Designing a minibinder against a bacterial NUDIX domain-containing protein

A protein surface that mixes hydrophobic side chains with charged ones poses a chemical problem. Covering nonpolar groups releases ordered water, which is favorable, but covering a charge is costly unless a partner replaces the water it loses. The site considered here, on a bacterial NUDIX domain-containing protein, is such a surface, built mostly from helices and loops. The binder is an 82-residue minibinder.

Target sequence: MPTLGAFAVIFDSSGNVLLCHRTDRDMWNLPGGRVELCETPSDAVVREVLEEVGLRVRVQRLLGIYSVPRKNDLVFSFQCAPIGGVLGTSDEADRVAWFGRTSIPANTLLRHIERIEDAYALAEGACVKIQK

Starting binder sequence: SEKGYYSADEFPDPILLSISKKIQDDFDKNGGKLKDEEKFKEEQTKEVMKKYNVSEKEAKDVVKKITDGAVRFFKQEWEEEN

The predicted pose of the binder on its target:
Amino acid sequence: MPTLGAFAVIFDSSGNVLLCHRTDRDMWNLPGGRVELCETPSDAVVREVLEEVGLRVRVQRLLGIYSVPRKNDLVFSFQCAPIGGVLGTSDEADRVAWFGRTSIPANTLLRHIERIEDAYALAEGACVKIQK
Amino acid sequence: SEKGYYSADEFPDPILLSISKKIQDDFDKNGGKLKDEEKFKEEQTKEVMKKYNVSEKEAKDVVKKITDGAVRFFKQEWEEEN
């Protein structure tokens, strides 16, 4: 059974994207996590963003569904906008920062770089993709 | 960002994505490493210059920054999975 995940591409008003730096290694990734029992993917992404980085967000659209067979993951990615909360760190993220499209760290999880670029490229609609 | 928009710190995501995917593919083929890192950098520098009309210095700086970061990242990922 694949694990169901929900991840957010959160843009500020200038088009910068929010990334989290992991506590356990030198890597950046999008905020998100597992979809839990009795939870929709959009509910999960809102919960995970609040837990990881302290922001309350509104889901603007489904960006895409990404299958990652080698990790046995099926992931819903959403474009989101902040609506409240206070940006902060957590047990899972020791740094949280906004990055311009041209400043994404190279040590960002490649699957997440692709999702960010999909968000910039797709004006509307959602994609269905397989990622390594 | 100014005219050209291509300093070492301001390259578009498609360049980061393109280079990083090539490094990932090479890591898969060569057991967790680039086959020839300096040749890779030279080839990518030429492609960046051609595609984005930037100086050789600017292209070298960006390619070096992206490649060094991505190689470090993919080495960590490879070790965790293998």
């Amino acid at each position: 059974m694949p694990t169901l995940g929900a991840f957010a591409v959160i843009f500020d008003s200038s088009g910068n994207v929010l990334l989290c730096h992991r506590t356990d290694r030198d890597m950046w990734n999008l905020p998100g996590g597992r979809v839990e029992l009795c939870e929709t993917p959009s509910d999960a992404v809102v919960r995970e963003v609040l837990e990881e980085v302290g922001l309350r967000v509104r889901v603007q659209r489904l960006l895409g569904i990404y299958s990652v067979p080698r990790k046995n993951d099926l992931v819903f990615s959403f474009q989101c906008a902040p609506i409240g909360g206070v940006l902060g760190t957590s047990d899972e993220a020791d740094r949280v920062a906004w990055f311009g499209r041209t400043s994404i760290p190279a040590n960002t999880l490649l699957r997440h770089i692709e999702r960010i670029e999909d968000a910039y490229a797709l004006a509307e609609g959602a994609c269905v993709k397989i990622q390594k | 960002s100014e005219k050209g928009y291509y300093s070492a710190d301001e390259f578009p995501d498609p360049i980061l994505l393109s280079i990083s995917k090539k490094i990932q593919d090479d890591f898969d083929k060569n057991g967790g490493k680039l086959k020839d890192e300096e040749k890779f950098k030279e080839e990518q520098t030429k492609e960046v210059m051609k595609k984005y009309n930037v100086s050789e210095k600017e292209a070298k700086d960006v390619v070096k920054k992206i490649t060094d970061g991505a190689v470090r990242f993919f080495k960590q990922e490879w070790e965790e999975e293998n």

All structures and effects on binding below are computed, so they are plausible estimates rather than measurements. Each trial alters the binder and is compared with the best design so far.

Trial 1. The Phe11Trp variant is thought to leave the binder about as able to bind the target as before. The edit enlarges an aromatic side chain in a binder loop. Neither the starting design nor the variant can be placed reliably on the target, so there are no contacts to interpret, and the starting design stays.

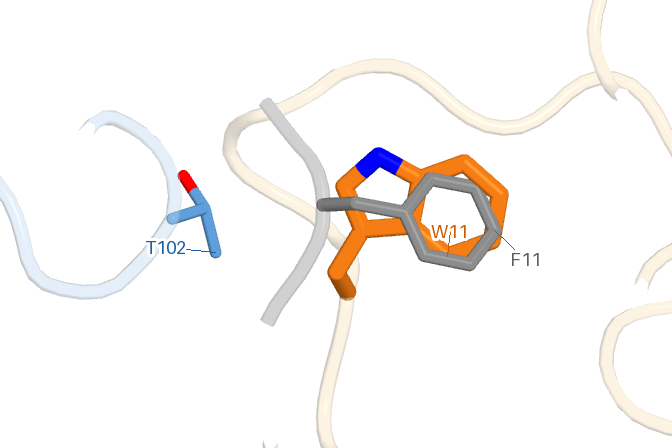
Phe11Trp near target Thr102, with the old side chain in gray, the new one in orange and the target's residues in blue. Dashes in these pictures mark polar contacts in a single prediction; only those that persist from model to model count as bonds in the text.

Trial 2. The Leu16Ile/Gln24Met variant is predicted to bind the target worse. Both edits lie in helix 1 of the binder: one moves a branch point closer to the backbone, and the other replaces a polar amide with a thioether. The placement remains uncertain and the two effects cannot be separated. Neither edit is kept.

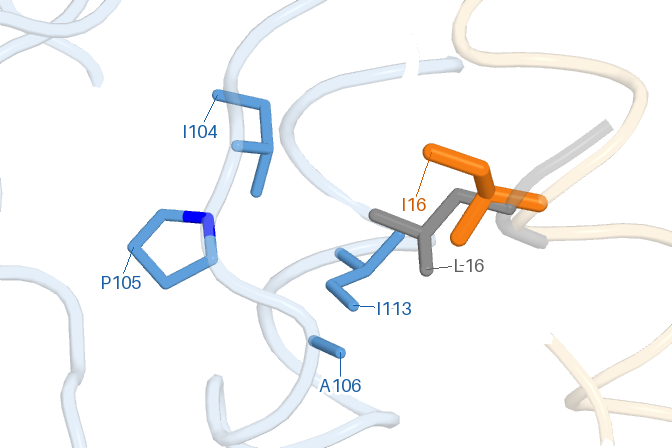
Leu16Ile with target Ile104, Pro105, Ala106 and Ile113.

Trial 3. Benchmarked against the best design so far, the Leu17Tyr variant ranks lower for predicted binding. A bulky phenol replaces an aliphatic side chain in helix 1. It may be harder to accommodate, but no dependable contacts support that reading. Leu17 stays.

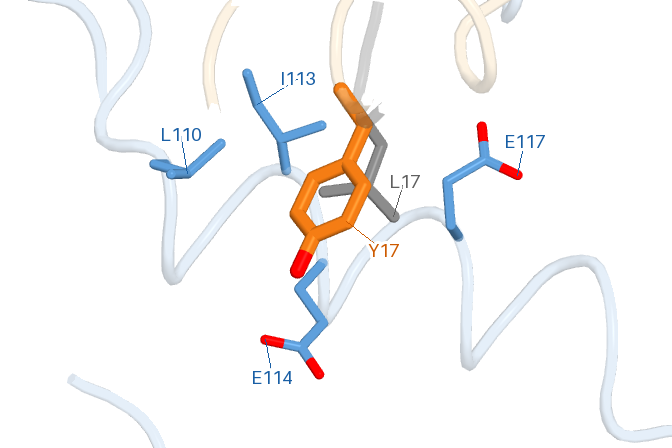
Leu17Tyr with target Leu110, Ile113, Glu114 and Glu117.

Trial 4. With Leu16Phe in place, the target is expected to be engaged worse than by the best design so far. Both side chains are nonpolar, which suggests that hydrophobicity alone is not enough at this helix 1 position. The binding geometry is too uncertain to say more, and the edit is dropped.

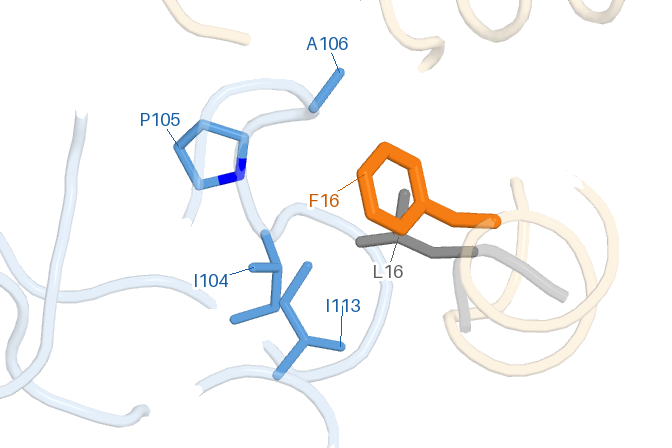
Leu16Phe with target Ile104, Pro105, Ala106 and Ile113.

Trial 5. Applied to this binder, Phe11Asp/Phe74Asn is predicted to be detrimental to binding. Two aromatic rings, one in the loop and one in helix 3, give way to small polar groups. Lost nonpolar surface is a possible cause, though no trustworthy complex shows it and neither edit is isolated. Both phenylalanines stay.

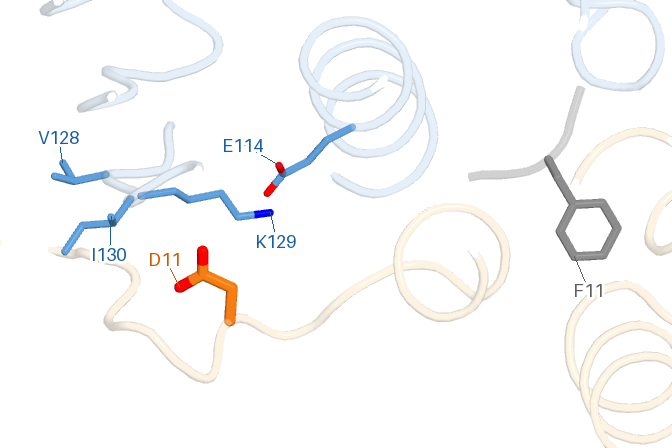
Phe11Asp with target Glu114, Val128, Lys129 and Ile130, the old binder superimposed on the new pose.

Trial 6. The Ala70Ile variant is thought to leave the binder less able to bind the target. Alanine favors a helix more than the larger, β-branched isoleucine does, so the cost could lie within helix 3 itself. With the docking unsettled, contacts offer no explanation. Ala70 is retained.

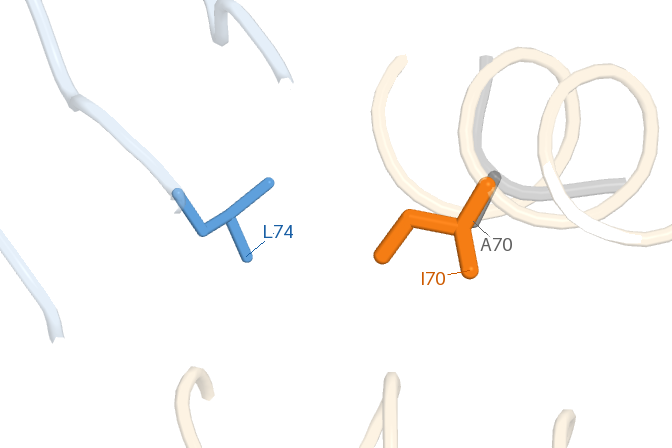
Ala70Ile with target Leu74, the old binder superimposed on the new pose.

Trial 7. The Asp28Tyr/Glu80Thr variant is computed to bind the target worse. It removes a negative charge from helix 1 and another from helix 3. That might weaken attraction to the target's basic residues, but neither design has a well-defined position from which to judge. The pair is set aside.

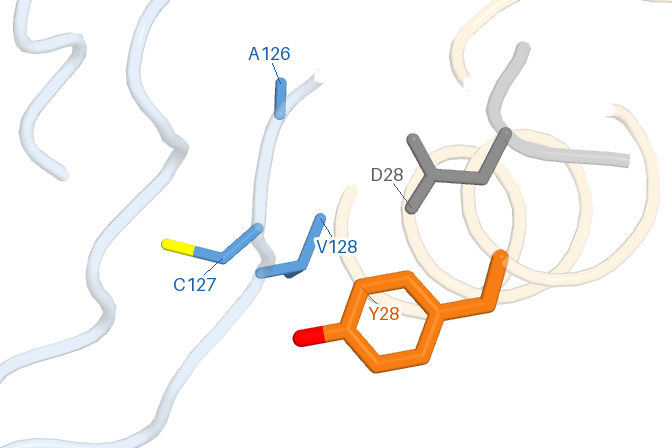
Asp28Tyr with target Ala126, Cys127 and Val128, the old binder superimposed on the new pose.

Trial 8. Against the best design so far, the Phe11Gln/Lys21Val variant ranks lower for modelled binding. The loop trades a ring for an amide, while helix 1 trades a positive charge for a short, branched side chain. The structures are again too doubtful to assign a cause, and the starting design stands.

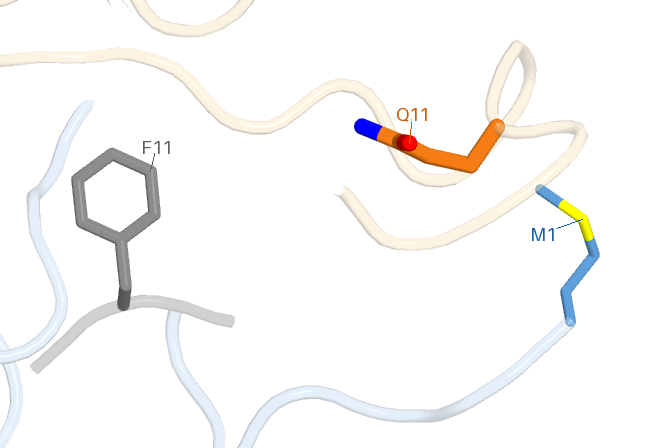
Phe11Gln with target Met1, the old binder superimposed on the new pose.

Trial 9. With Phe73Met in place, the target is predicted to be engaged far better than by the best design so far. The binder now takes a well-defined position, with Met73 in helix 3 resting against target Met27, Asn107, Leu109 and Leu110. A reasonable inference is that this largely nonpolar patch accepts an aliphatic side chain more readily than a broad, rigid ring. The edit is carried forward.

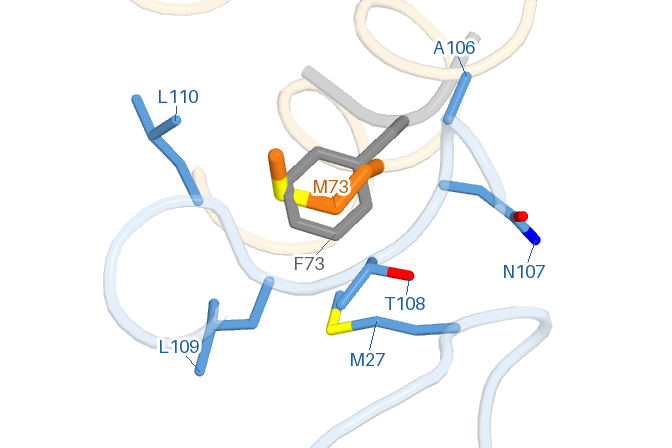
Phe73Met with target Met27 and the stretch from Ala106 to Leu110.

Trial 10. Applied to this binder, Gln24Met/Glu77Gln is predicted to be strongly detrimental to binding. Beforehand, Gln24 in helix 1 lies against target Leu110 and Lys132, and Glu77 in helix 3 forms a salt bridge with target Arg111. Afterward, the binder can no longer be placed with confidence. Glutamine lacks the charge for that bridge, which may explain the loss, but the edit at position 24 could contribute too. Neither is kept.

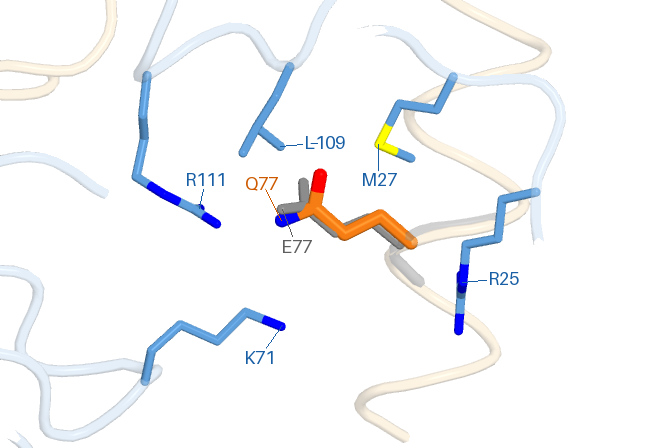
Glu77Gln with target Arg25, Met27, Lys71, Leu109 and Arg111, the variant superimposed on the earlier design's pose.

Trial 11. The Asp13Leu variant is expected to leave the binder far better able to bind the target. Asp13, in helix 1, makes a salt bridge with target Arg101 but also sits close to the like charge of target Glu117. Leucine gives up the bridge and nestles against target Ile104, Ile113, Ile116, Glu117 and Tyr120. Relieving the repulsion and covering a hydrophobic patch probably outweigh the lost ion pair. Leu13 joins Met73 in the best design so far.

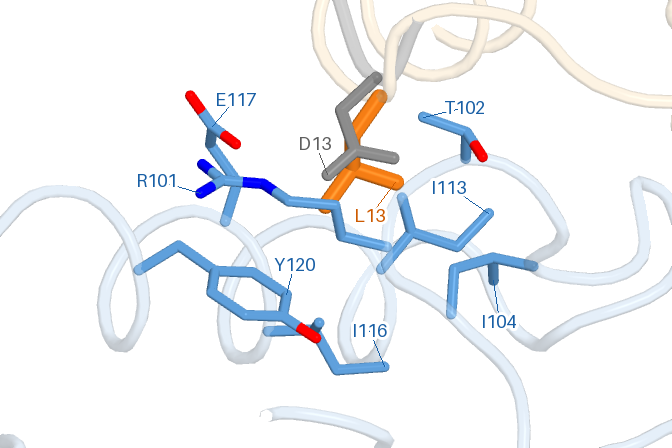
Asp13Leu with target Arg101, Ile104, Ile113, Ile116, Glu117 and Tyr120.

Trial 12. The Arg72Lys/Met73Val variant is predicted to bind the target better. In helix 3, Lys72 preserves the salt bridge that arginine makes with target Asp26 and adds close packing against that residue. Val73 still meets target Met27, Asn107 and Leu109, though it no longer reaches Leu110. Elsewhere, binder Leu13 gains contact with target Arg101, and binder Gln76 loses a hydrogen bond to the backbone of target Asp26. The smaller side chains may let the helix seat more comfortably, but neither edit can take the credit alone. Both are carried forward.

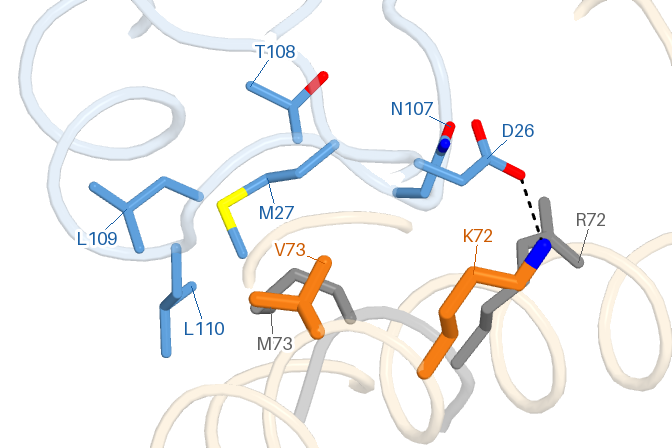
Arg72Lys/Met73Val with target Asp26, Met27 and the stretch from Asn107 to Leu110.

Trial 13. Compared with the best design so far, the Leu16Ala variant ranks lower for predicted binding. Leu16 touches target Ile104, Ala106 and Ile113, whereas alanine makes no lasting contact. Binder Pro14 and Ser20 pick up contacts with target Glu117 and Leu110, respectively, while binder Leu13 loses target Arg101. Since phenylalanine also fares worse here, albeit in the starting design, the patch seems to favor leucine's intermediate size. Leu16 stays.

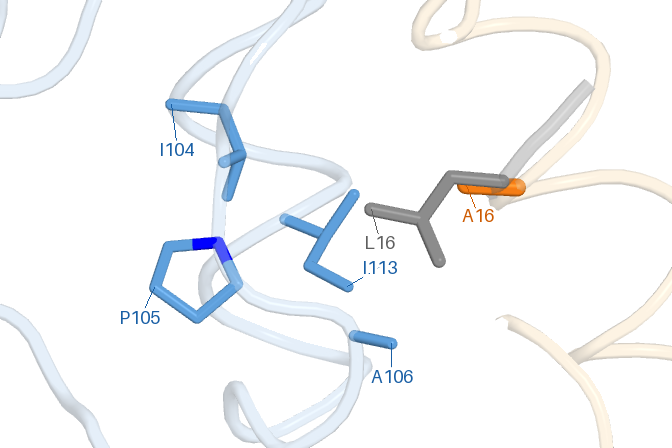
Leu16Ala with target Ile104, Pro105, Ala106 and Ile113.

Trial 14. With Leu13Tyr in place, modelled engagement of the target is worse than for the best design so far. Tyrosine keeps leucine's contacts with target Arg101, Ile104, Ile116 and Glu117 but loses Tyr120. It also touches target Ile113 and hydrogen-bonds to its backbone, while binder Lys21 gains packing against target Glu114. These additions do not account for the decline; perhaps a polar-tipped ring suits this hydrophobic patch less well than leucine does. Leu13 is retained.

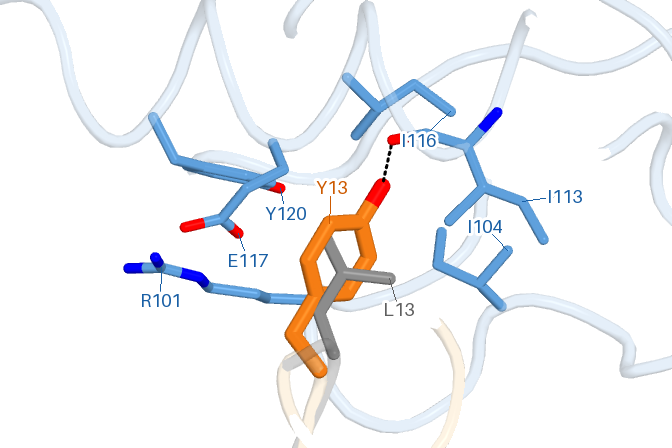
Leu13Tyr with target Arg101, Ile104, Ile113, Ile116, Glu117 and Tyr120.

Trial 15. Applied to this binder, Glu80Lys is predicted to be roughly neutral for binding. Glu80, near the end of helix 3, forms salt bridges with target Arg25 and Lys71, whereas lysine brings a like charge close to target Arg22 and Arg25. Its neighbors adjust: binder Glu77 switches its salt bridge from target Arg111 to Arg25, and binder Gln76 regains its hydrogen bond to the backbone of target Asp26. This rearrangement may offset the charge reversal. The edit is not adopted.

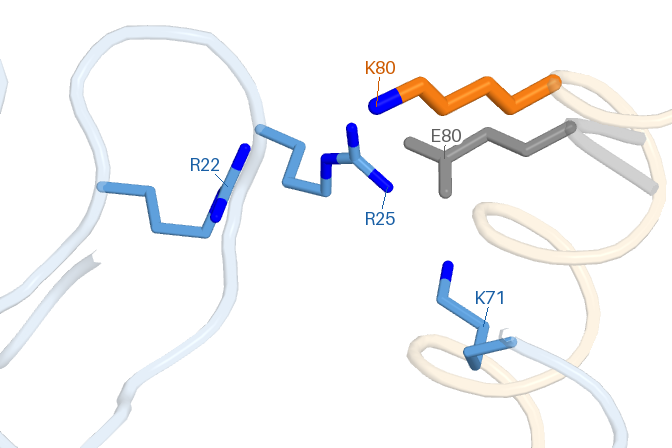
Glu80Lys with target Arg22, Arg25 and Lys71.

Trial 16. The Phe11Pro variant is expected to leave the binder less able to bind the target. Phe11 forms a backbone-to-backbone hydrogen bond with target Thr102, while proline only grazes target Arg101 and Thr102. Proline has no amide hydrogen and restricts the loop's shape, either of which could break that bond. This reading fits the tolerance of tryptophan, with its ordinary backbone, in trial 1. A new backbone hydrogen bond between binder Ala70 and target Ala106 apparently does not compensate, and Phe11 stays.

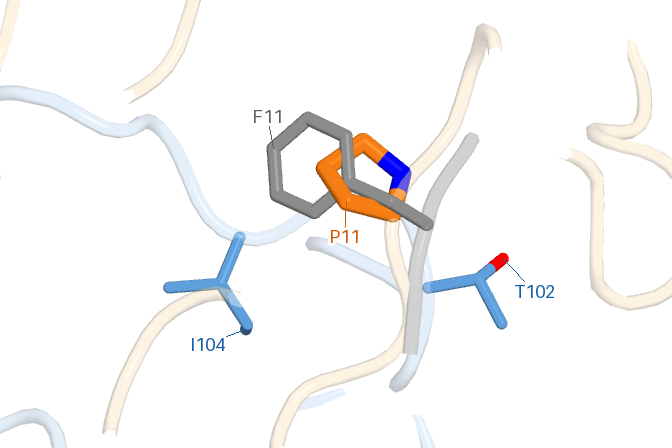
Phe11Pro with target Thr102 and Ile104.

The best design overall is the variant from trial 12, which differs from the start by Asp13Leu/Arg72Lys/Phe73Val. It ranks far above the start for predicted binding, and its interface is modelled with confidence.

Final binder sequence: SEKGYYSADEFPLPILLSISKKIQDDFDKNGGKLKDEEKFKEEQTKEVMKKYNVSEKEAKDVVKKITDGAVKVFKQEWEEEN

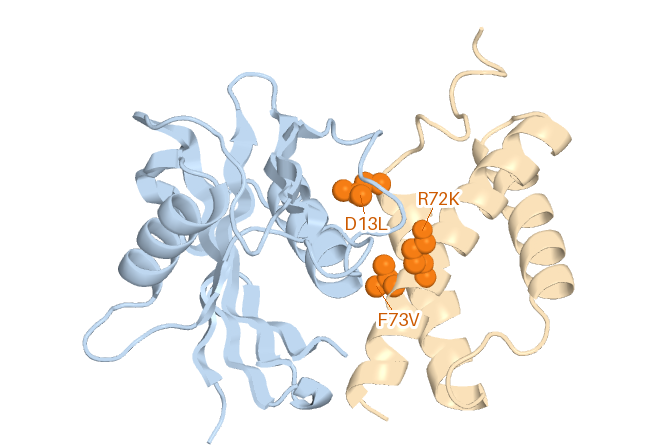
The whole final complex, with the target in pale blue, the binder in pale orange and the side chains that differ from the start as orange spheres.

Against this target, the predictions favor aliphatic side chains of moderate size on two binder helices. In helix 1, Leu13 and Leu16 cover the target patch formed by Ile104, Ile113, Ile116 and Tyr120, with binder Leu17 alongside. In helix 3, position 73 meets target Met27 and Leu109 and is suited by methionine or, together with Lys72, by valine. Binder Phe74 covers target Leu110, and position 11 appears to need a backbone free to hydrogen-bond with target Thr102.

Around this core, the favored design pairs opposite charges: binder Lys21 with target Glu114, Asp25 with target Lys132, Asp28 with target Arg70 and Lys132, Lys72 with target Asp26, and Glu77 with target Arg111. None of these pairs is tested alone, and the tolerated reversal at binder position 80 suggests that not every salt bridge is needed. In the binder, the predictions argue against aspartate or tyrosine at 13, alanine or phenylalanine at 16, tyrosine at 17, isoleucine at 70, phenylalanine at 73, proline at 11, and the combination Gln24Met/Glu77Gln.